Edits to a nanobody against a Vibrio lytic transglycosylase

The target, a lytic transglycosylase from Vibrio: MSMLRKIVLTLSLFSSVALANSHKQIYEDVEQKHNIPKEVLYALALTETGITTDEGQFMPWSYTLNWRGISYRFNSKSSACESLEWILTVSNAVDIGETQLHWKYHNKATGSACDYFDRDIAINRSAEVMNDCYKKHSNWIKAAGCYHRPAGGELAKIYEMKYLTHLKNVLNQEW

The starting nanobody, numbered sequentially along its chain: DVQLQASGGGSVQAGGSLRLSCVASQNISSFDVLGWYRQVPGSQRERVALILYDFTRYAGSVEGRFTISRDNAKNSIYLQMNNLKPEDSAVYYCRAGTYSVYWGQGTQVTVSS

Co-folded model of the target and the binder:
């Protein structure tokens, strides 16, 4: 009885800590490289692709496409990339990956569109874009609006409100 | 251009306390990011504590022991460090800003067992 309880508690604690640290580690690495708070970037990813997994965790989803206003989520990079390659035969107006980088505007920053399903490539690029937007607005919430809608206006303001909600949630929780 | 002057470091026994101060040359109320970082030789500078807007954030290793605060009237940022451990020994740097990042010159904290 006690040995089984100790084993179950130990495995549960290690599993929960390992899962939380592993998917968020890239945000710590990008914070270090780009001088942008990891919470700002993680809130952006949650705003763009946040989903509750079968395990009940709210987290961003790397294998996400948005085309013509419709979101498509995939279980693998290969299936996501197959769909993306088909879309690219007819359009460059597609949002790709964990942070929904729009291919029309971000195609010169990487060698292949499917690279934006790779988390370190996508999140590093998003940090660059967020920092460029911060230079313009001197405010992370307005920078997120700029990320989503560089032209500004009402769509940017709507996004800012959604982003602020996620940022507050991120800032109120343990990392 | 903003200049940050860090002070309050020193030598202390494990379990002791120190309070770091960082005085800015101009108004800090306009910065959305204020923080304290630390670095040991051969390692990258790591975030210890952050004020982002009205929120405070801490590294897991210092949660519950360290407290970041600000005094806008004195243009100052503080780090209260309690229950210090030998692994807290480092050079501590204050930070202001994100785009134009300003760093203090550092203040050494040494914790002996």
């Amino acid at each position: 009885m006690s040995m089984l309880r100790k084993i179950v508690l130990t495995l549960s604690l290690f599993s929960s800590v390992a899962l939380a640290n592993s998917h968020k580690q890239i945000y710590e690495d990008v914070e270090q490289k780009h001088n942008i708070p990891k919470e700002v970037l993680y809130a952006l990813a949650l705003t763009e692709t946040g989903i509750t997994t079968d395990e009940g965790q709210f987290m961003p989803w790397s294998y996400t496409l948005n085309w013509r206003g419709i979101s498509y989520r995939f279980n693998s990079k290969s299936s996501a990339c197959e769909s993306l390659e088909w879309i690219l035969t007819v359009s460059n107006a597609v949002d790709i990956g964990e942070t929904q980088l729009h291919w029309k505007y971000h195609n010169k920053a990487t060698g292949s569109a499917c690279d934006y399903f790779d988390r370190d490539i996508a999140i590093n690029r998003s940090a660059e874009v967020m920092n460029d937007c911060y230079k313009k607005h001197s405010n992370w919430i307005k920078a997120a609006g700029c990320y989503h809608r560089p032209a500004g206006g009402e769509l940017a303001k709507i996004y800012e409100m959604k982003y602020l909600t996620h940022l507050k949630n991120v800032l109120n929780q343990e990392w | 251009d903003v200049q940050l002057q860090a002070s309050g470091g020193g030598s202390v026994q494990a379990g002791g306390s120190l309070r770091l101060s960082c005085v800015a040359s101009q108004n800090i109320s306009s910065f959305d990011v204020l923080g304290w970082y630390r670095q040991v030789p051969g390692s990258q500078r790591e975030r210890v504590a952050l004020i982002l807007y009205d929120f405070t954030r801490y590294a897991g290793s210092v949660e519950g022991r360290f407290t970041i605060s600000r005094d806008n009237a004195k243009n100052s940022i503080y780090l209260q460090m309690n229950n210090l451990k030998p692994e807290d020994s480092a050079v501590y740097y204050c930070r202001a800003g994100t785009y134009s990042v300003y760093w203090g010159q550092g203040t050494q904290v040494t914790v002996s067992s």

All structures and binding outcomes here were computed, not measured.

The first mutant, V101P, seemed to help predicted binding. In CDR3, Pro101 lay against the target's Asn35 just as valine had, while the binder's Tyr99 gained a backbone-to-backbone hydrogen bond with that asparagine. Proline restricts the backbone, so it may have steadied the loop in a useful shape. This mutant became the incumbent.

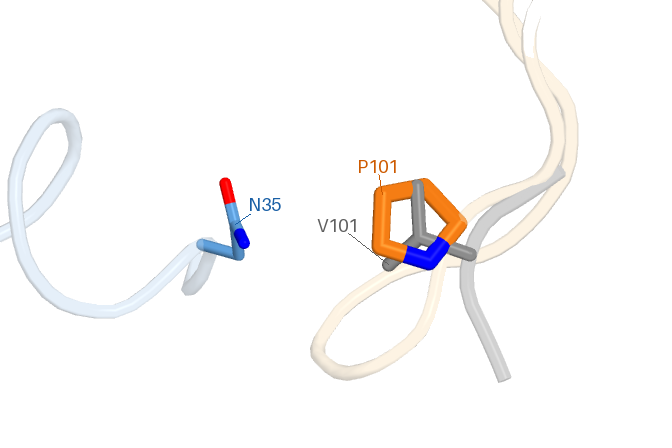
V101P beside the target's Asn35, with the old side chain in gray, the new one in orange and target residues in blue. These views use one predicted model apiece and draw its polar contacts as dashes; the text counts only contacts that most of the models share.

For V33L, L52F, T98V and Y99S together, the computed verdict was strongly destabilizing for binding. No reliable pose emerged. In the incumbent, Leu52 of CDR2 rested on the target's Leu171, and Thr98 and Tyr99 of CDR3 both bonded to its Asn35 and covered its Tyr134. The edits enlarged two side chains, removed threonine's hydroxyl and took away an aromatic ring, so no single cause could be picked out.

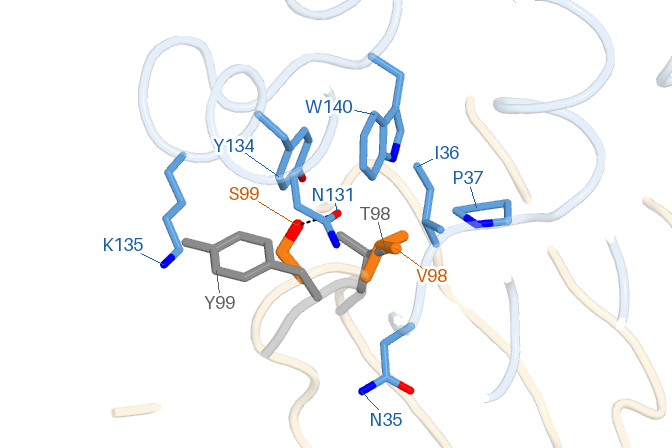
Y99S and T98V near the target's Asn35, Tyr134, Lys135 and Trp140.

With Y53W and Y99R, predicted binding moved sharply downward. Tyr53 in CDR2 had hydrogen-bonded to the backbone of the target's Trp140. Tryptophan, lacking the hydroxyl, lost that bond and lay against the target's Ile141 and Leu167. Arg99 kept tyrosine's packing partners but lost the bond to Asn35, and it put a positive charge beside the target's Lys135. Either edit could have been costly.

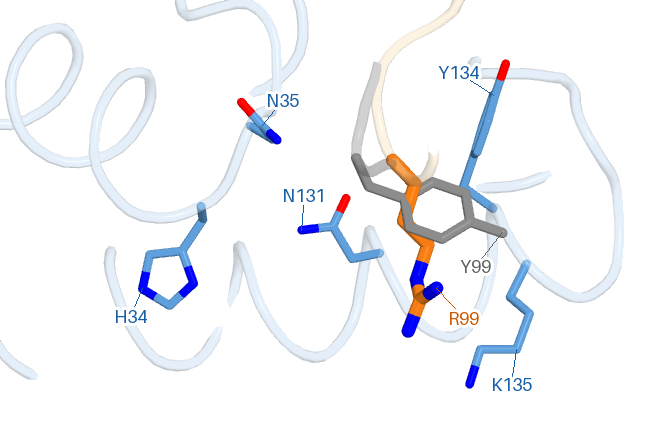
Y99R beside the target's Asn35, Asn131, Tyr134 and Lys135.

The pair T98D and Y99D gave a large loss in predicted affinity. The mutant could not be placed on the target with confidence. Both original residues had lain on the target's Tyr134, and Thr98 on its Trp140 as well. Adjacent carboxylates are expensive to strip of water, and probably suited this aromatic surface poorly, even with Lys135 nearby.

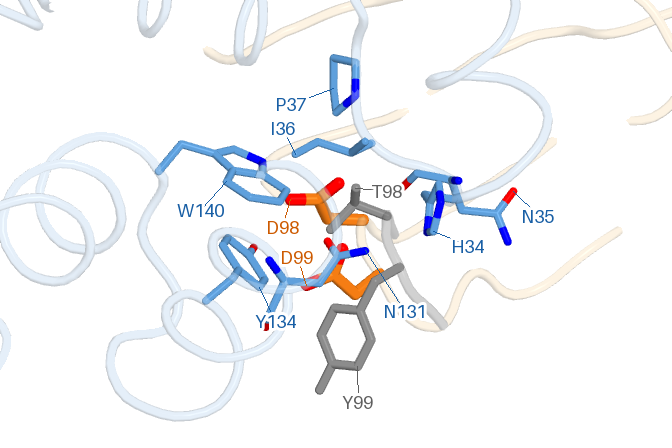
Y99D and T98D laid onto the incumbent's pose, near the target's Asn35, Tyr134 and Trp140.

The sequence containing F55G and R57Y was predicted to bind far more loosely. It had no dependable pose. Both CDR2 residues had leaned on the target's Leu171, and Arg57 had also formed a salt bridge with Glu39 and hydrogen bonds to the backbone of Leu171 and Gln173. Glycine offers no side chain for packing, and tyrosine cannot reproduce arginine's charge or its spread of hydrogen-bond donors.

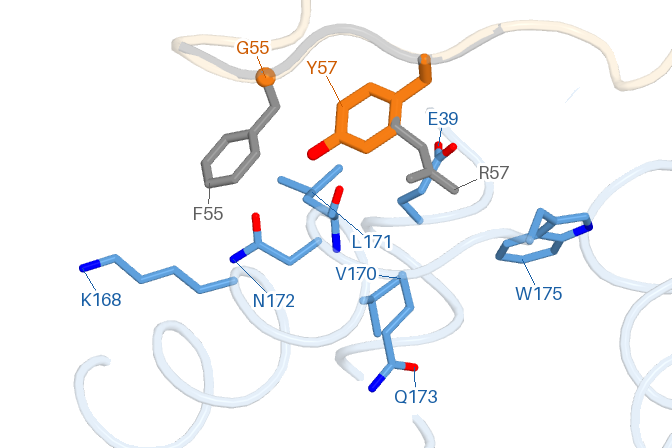
R57Y and F55G laid onto the incumbent's pose, near the target's Glu39, Leu171 and Gln173.

The combination of V33E, D54G, T98G and Y99D appeared to hurt modelled binding badly. In CDR1, Glu33 made more contact than valine had, meeting the target's Pro37 and hydrogen-bonding to its Trp140, while position 54 in CDR2 stayed out of steady contact. But Gly98 and Asp99 only grazed the target's Tyr134, and the binder's Asp32 lost both its hydrogen bond and its packing there. The weakened hold on that tyrosine plausibly outweighed the gains.

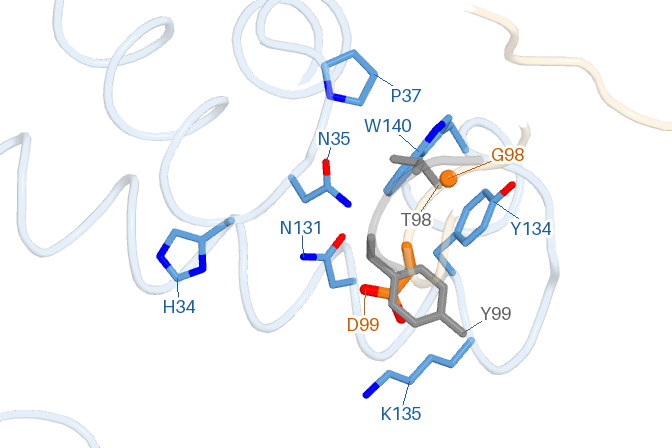
Y99D and T98G near the target's Asn35, Tyr134, Lys135 and Trp140.

R57Y with Y99T was judged strongly destabilizing for the predicted complex. No credible pose was found. The binder kept Phe55 this time, but again gave up the arginine that paired with the target's Glu39. That cast suspicion on R57Y, although the simultaneous loss of Tyr99's ring prevented a clean attribution.

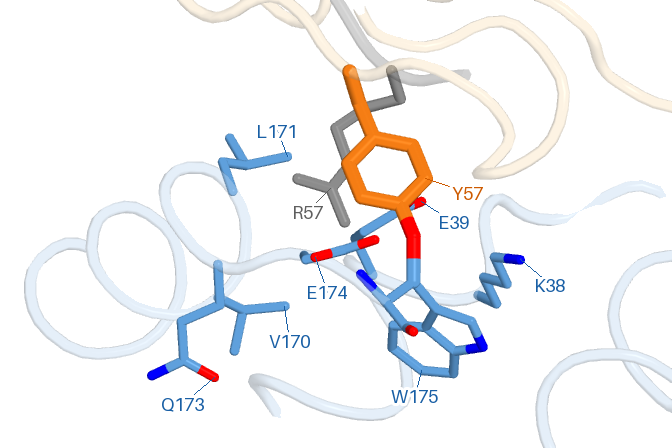
R57Y near the target's Glu39, Leu171 and Gln173.

T98R on its own sent computed binding steeply down. Threonine had bonded to the backbone of the target's Asn35 and nestled against Tyr134 and Trp140, whereas arginine kept only the Tyr134 contact. The binder's Tyr99 also lost its bond to Asn35. In this version of CDR3, the long side chain apparently disrupted the old arrangement without supplying a replacement.

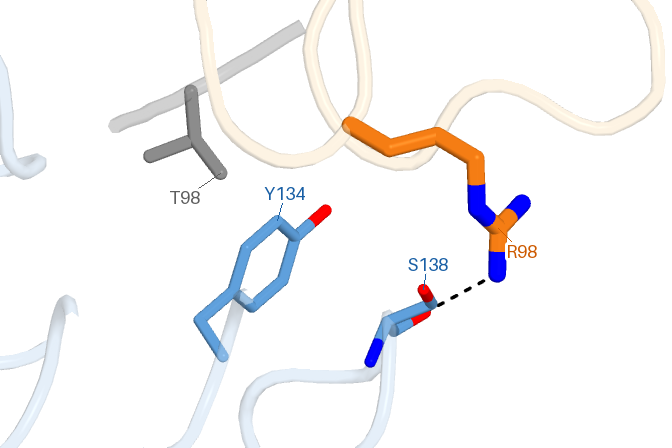
T98R near the target's Tyr134 and Ser138, with the incumbent laid onto the mutant's pose.

A large predicted affinity loss followed from F55K, R57Y, R95L and Y99I. The nanobody moved to a different pose, in which Lys55 and Tyr57 had no steady partners. Leu95 in CDR3, replacing an arginine that had bonded to the backbone of the target's Asn35, met Trp86, and Ile99 settled among the target's Tyr72, Phe74 and Ser83. These new, largely hydrophobic contacts were apparently a poor substitute for the original site.

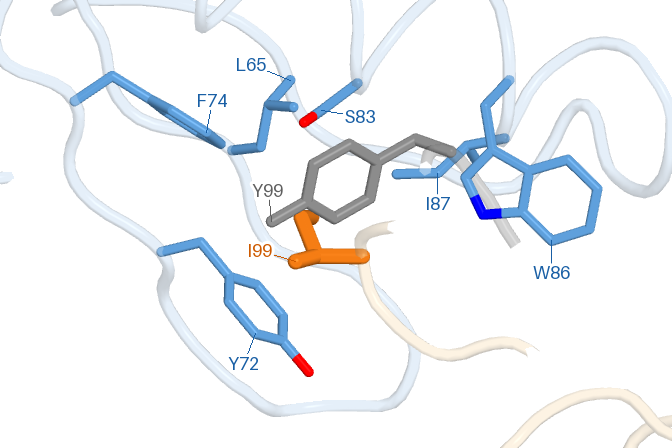
Y99I near the target's Tyr72, Phe74, Ser83 and Trp86, with the incumbent laid onto the mutant's pose.

The mutant carrying D32V, F55D, R95Y and T98Y was expected to hold the target much less tightly. Its placement was too uncertain to read new contacts from. Valine could not make Asp32's side-chain hydrogen bond to the target's Tyr134, aspartate put a charge where Phe55 had met Leu171, and tyrosines replaced both residues whose side chains reached toward the backbone of Asn35. Any of these might have contributed.

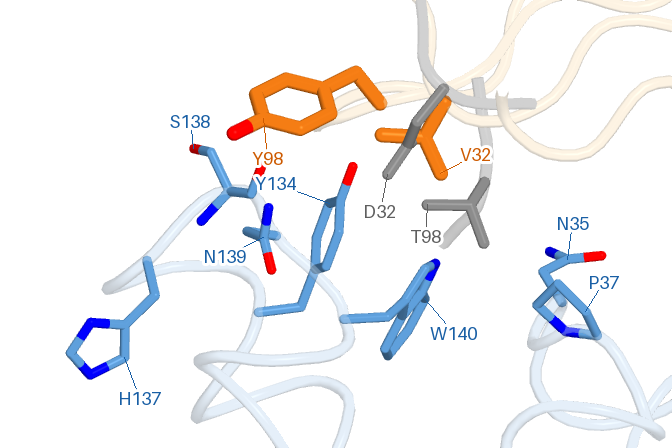
T98Y and D32V laid onto the incumbent's pose, near the target's Asn35, Tyr134 and Trp140.

Together, T98R and Y99G seemed to improve predicted binding. Both positions gave up their bonds to the target's Asn35, and Gly99 merely brushed Tyr134, Lys135 and Ser138. Instead, the binder's Arg98 and Gly97 made backbone hydrogen bonds to Tyr134. Since T98R alone had fared so poorly, the glycine made the difference in this setting, perhaps by letting CDR3 bend its main chain toward the tyrosine. Y99G was not tested alone, so the arginine's own value remained unknown. Both edits were carried into the new incumbent.

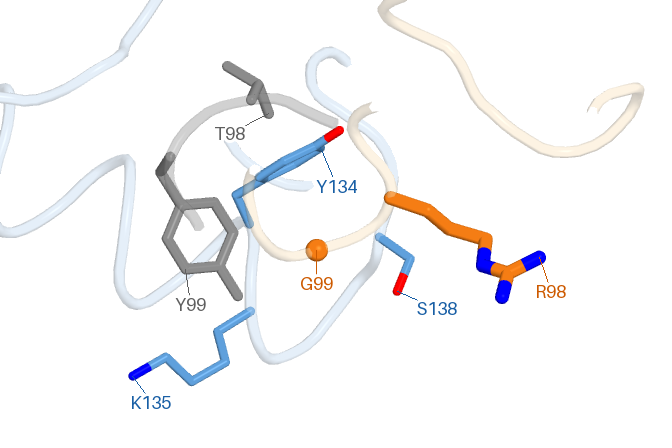
Y99G and T98R near the target's Tyr134, Lys135 and Ser138, with the earlier binder laid onto the mutant's pose.

The modelled verdict on V33A, F55Y, R98N and S100N was heavily destabilizing. Asn98 packed among the target's Pro37, Tyr134 and Trp140 and bonded to Trp140, while the binder's Gly99 picked up the backbone bond to Asn35. Tyr55 stayed on the target's Leu171, and Ala33 and Asn100 had no steady contacts. However, the backbone bonds from positions 97 and 98 to Tyr134 disappeared. Their loss may have mattered, though the contacts did not fully explain so large a drop.

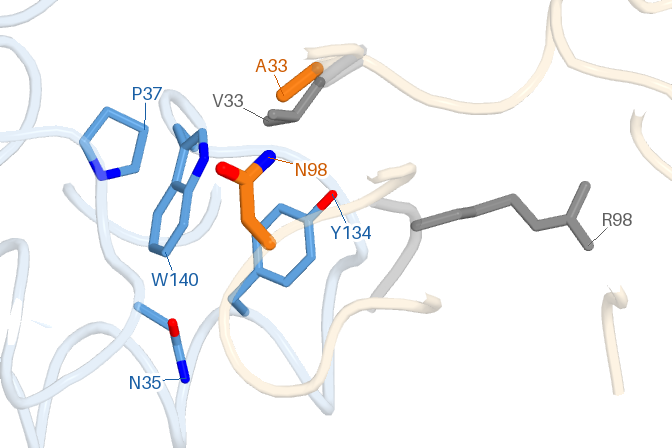
R98N and V33A near the target's Asn35, Pro37, Tyr134 and Trp140, with the incumbent laid onto the mutant's pose.

For V33I with Y53Q, the predicted direction was sharply downward. No convincing pose remained. Val33 had only skimmed the target, whereas Tyr53 had bonded to the backbone of Trp140 and packed against Ile141 and Leu167. Glutamine can donate a hydrogen bond but has no ring to cover that nonpolar patch, making it the likelier culprit, though the edits were not separated.

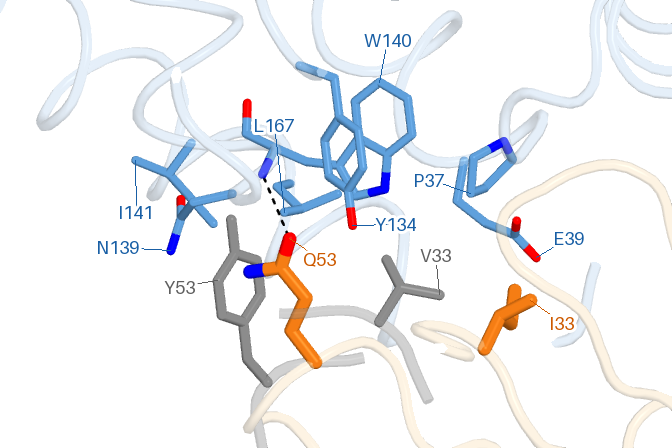
Y53Q and V33I near the target's Pro37, Trp140, Ile141 and Leu167.

The single edit Y53K produced a large loss of computed affinity. The pose shifted, and lysine bonded to the backbone of the target's Ser138, abandoning the tyrosine's contacts with Trp140, Ile141 and Leu167. Taken with the tryptophan and glutamine mutants, this suggested that the site favored a ring and a well-placed hydroxyl together.

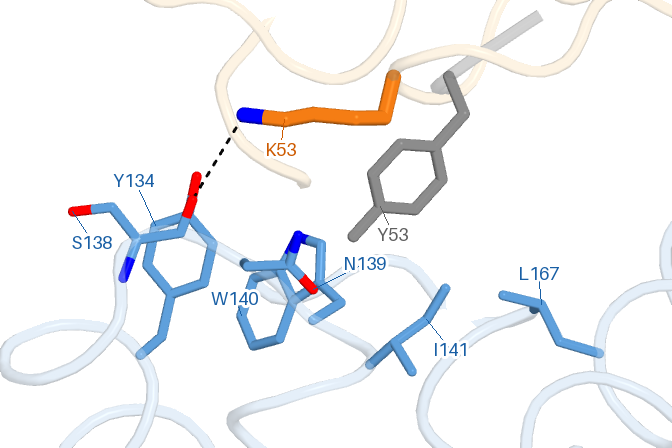
Y53K near the target's Ser138, Trp140, Ile141 and Leu167.

The sequence with V33G, D54G, G97S and S100Q was predicted to bind more tightly. Where Gly97 had offered a backbone bond, Ser97 both hydrogen-bonded to the target's Tyr134 and packed against it, and the binder's Tyr53 gained packing on Trp140. Neither new glycine made steady contact, and Gln100 was as marginal as serine had been. The small polar side chain at 97 may have helped, or the glycines may have let the loops settle, but no edit was isolated. All four passed into the incumbent.

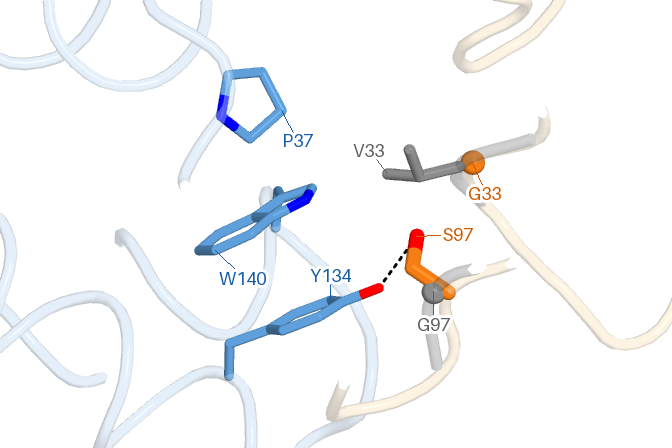
G97S and V33G near the target's Pro37, Tyr134 and Trp140.

G99L appeared to hurt predicted binding. In the incumbent, Gly99 made a backbone hydrogen bond to the target's Tyr134. Leucine lost it and packed against Lys135 and His137 instead. The added side chain probably cost the loop a conformation open to glycine, and the new packing did not compensate.

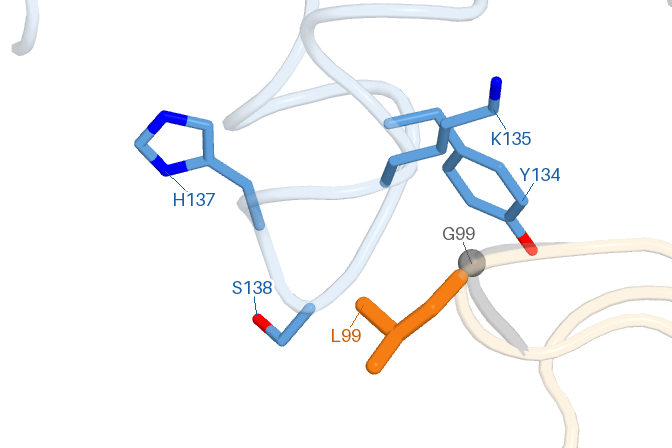
G99L near the target's Tyr134, Lys135, His137 and Ser138.

L52M, Y53N, R57T and S97Y together were scored as strongly destabilizing for modelled binding. The mutant had no trustworthy pose. It altered the leucine resting on the target's Leu171, removed the ring beside Trp140 and the charge paired with Glu39, and put a bulky residue where serine had met Tyr134. With so much changed, the blame could not be divided.

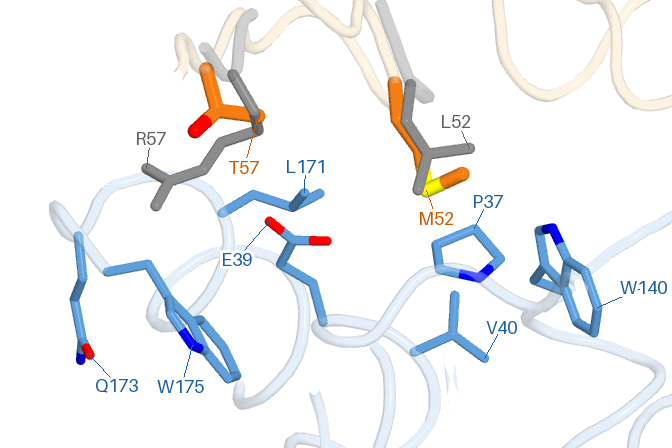
R57T and L52M near the target's Glu39, Trp140, Leu171 and Gln173.

The best design overall carried V33G, D54G, G97S, T98R, Y99G, S100Q and V101P. It was predicted to bind far better than the starting nanobody, with a confidently modelled interface.

Its sequence: DVQLQASGGGSVQAGGSLRLSCVASQNISSFDGLGWYRQVPGSQRERVALILYGFTRYAGSVEGRFTISRDNAKNSIYLQMNNLKPEDSAVYYCRASRGQPYWGQGTQVTVSS

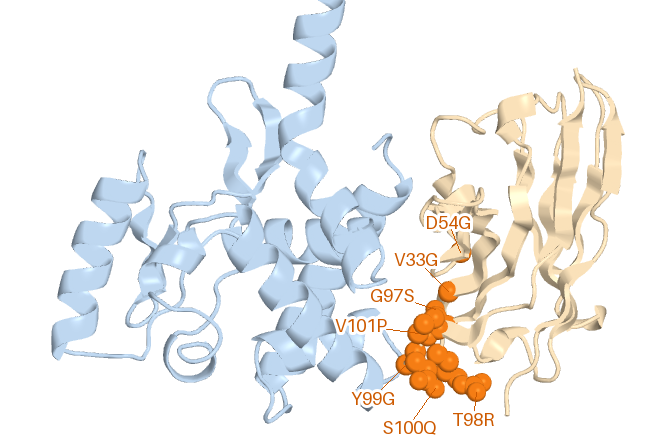
The whole final complex, with the target in pale blue, the binder in pale orange and side chains that differ from the start as orange spheres.

For this target, the predictions favored a CDR2 with its original contact residues. That meant tyrosine at 53, bonding to the backbone of the target's Trp140 and covering Trp140, Ile141 and Leu167, along with hydrophobic Leu52 and Phe55 against the target's Leu171. It also meant arginine at 57, pairing with Glu39 and bonding to the backbone of Leu171 and Gln173. Of these four positions, only 53 was tested by a single edit. The framework contributed too, though it was never varied: the binder's Gln44 and Arg45 met the target's Gln32, and Arg47 formed salt bridges with Glu31 and Glu39 despite the like charge of Lys38 nearby.

Around the target's Tyr134, the predictions favored small hydrogen-bonding partners: the binder's Asp32, Ser97 and the backbone of Gly99. Loop shape seemed to count as much as side-chain contact, with proline helping at 101 and arginine at 98 succeeding only alongside glycine at 99. They disfavored replacing Tyr53 or Arg57, an acidic pair at 98 and 99, and leucine in place of Gly99. Extra contacts did not improve predicted binding in mutants that gave up hydrogen bonds to Tyr134.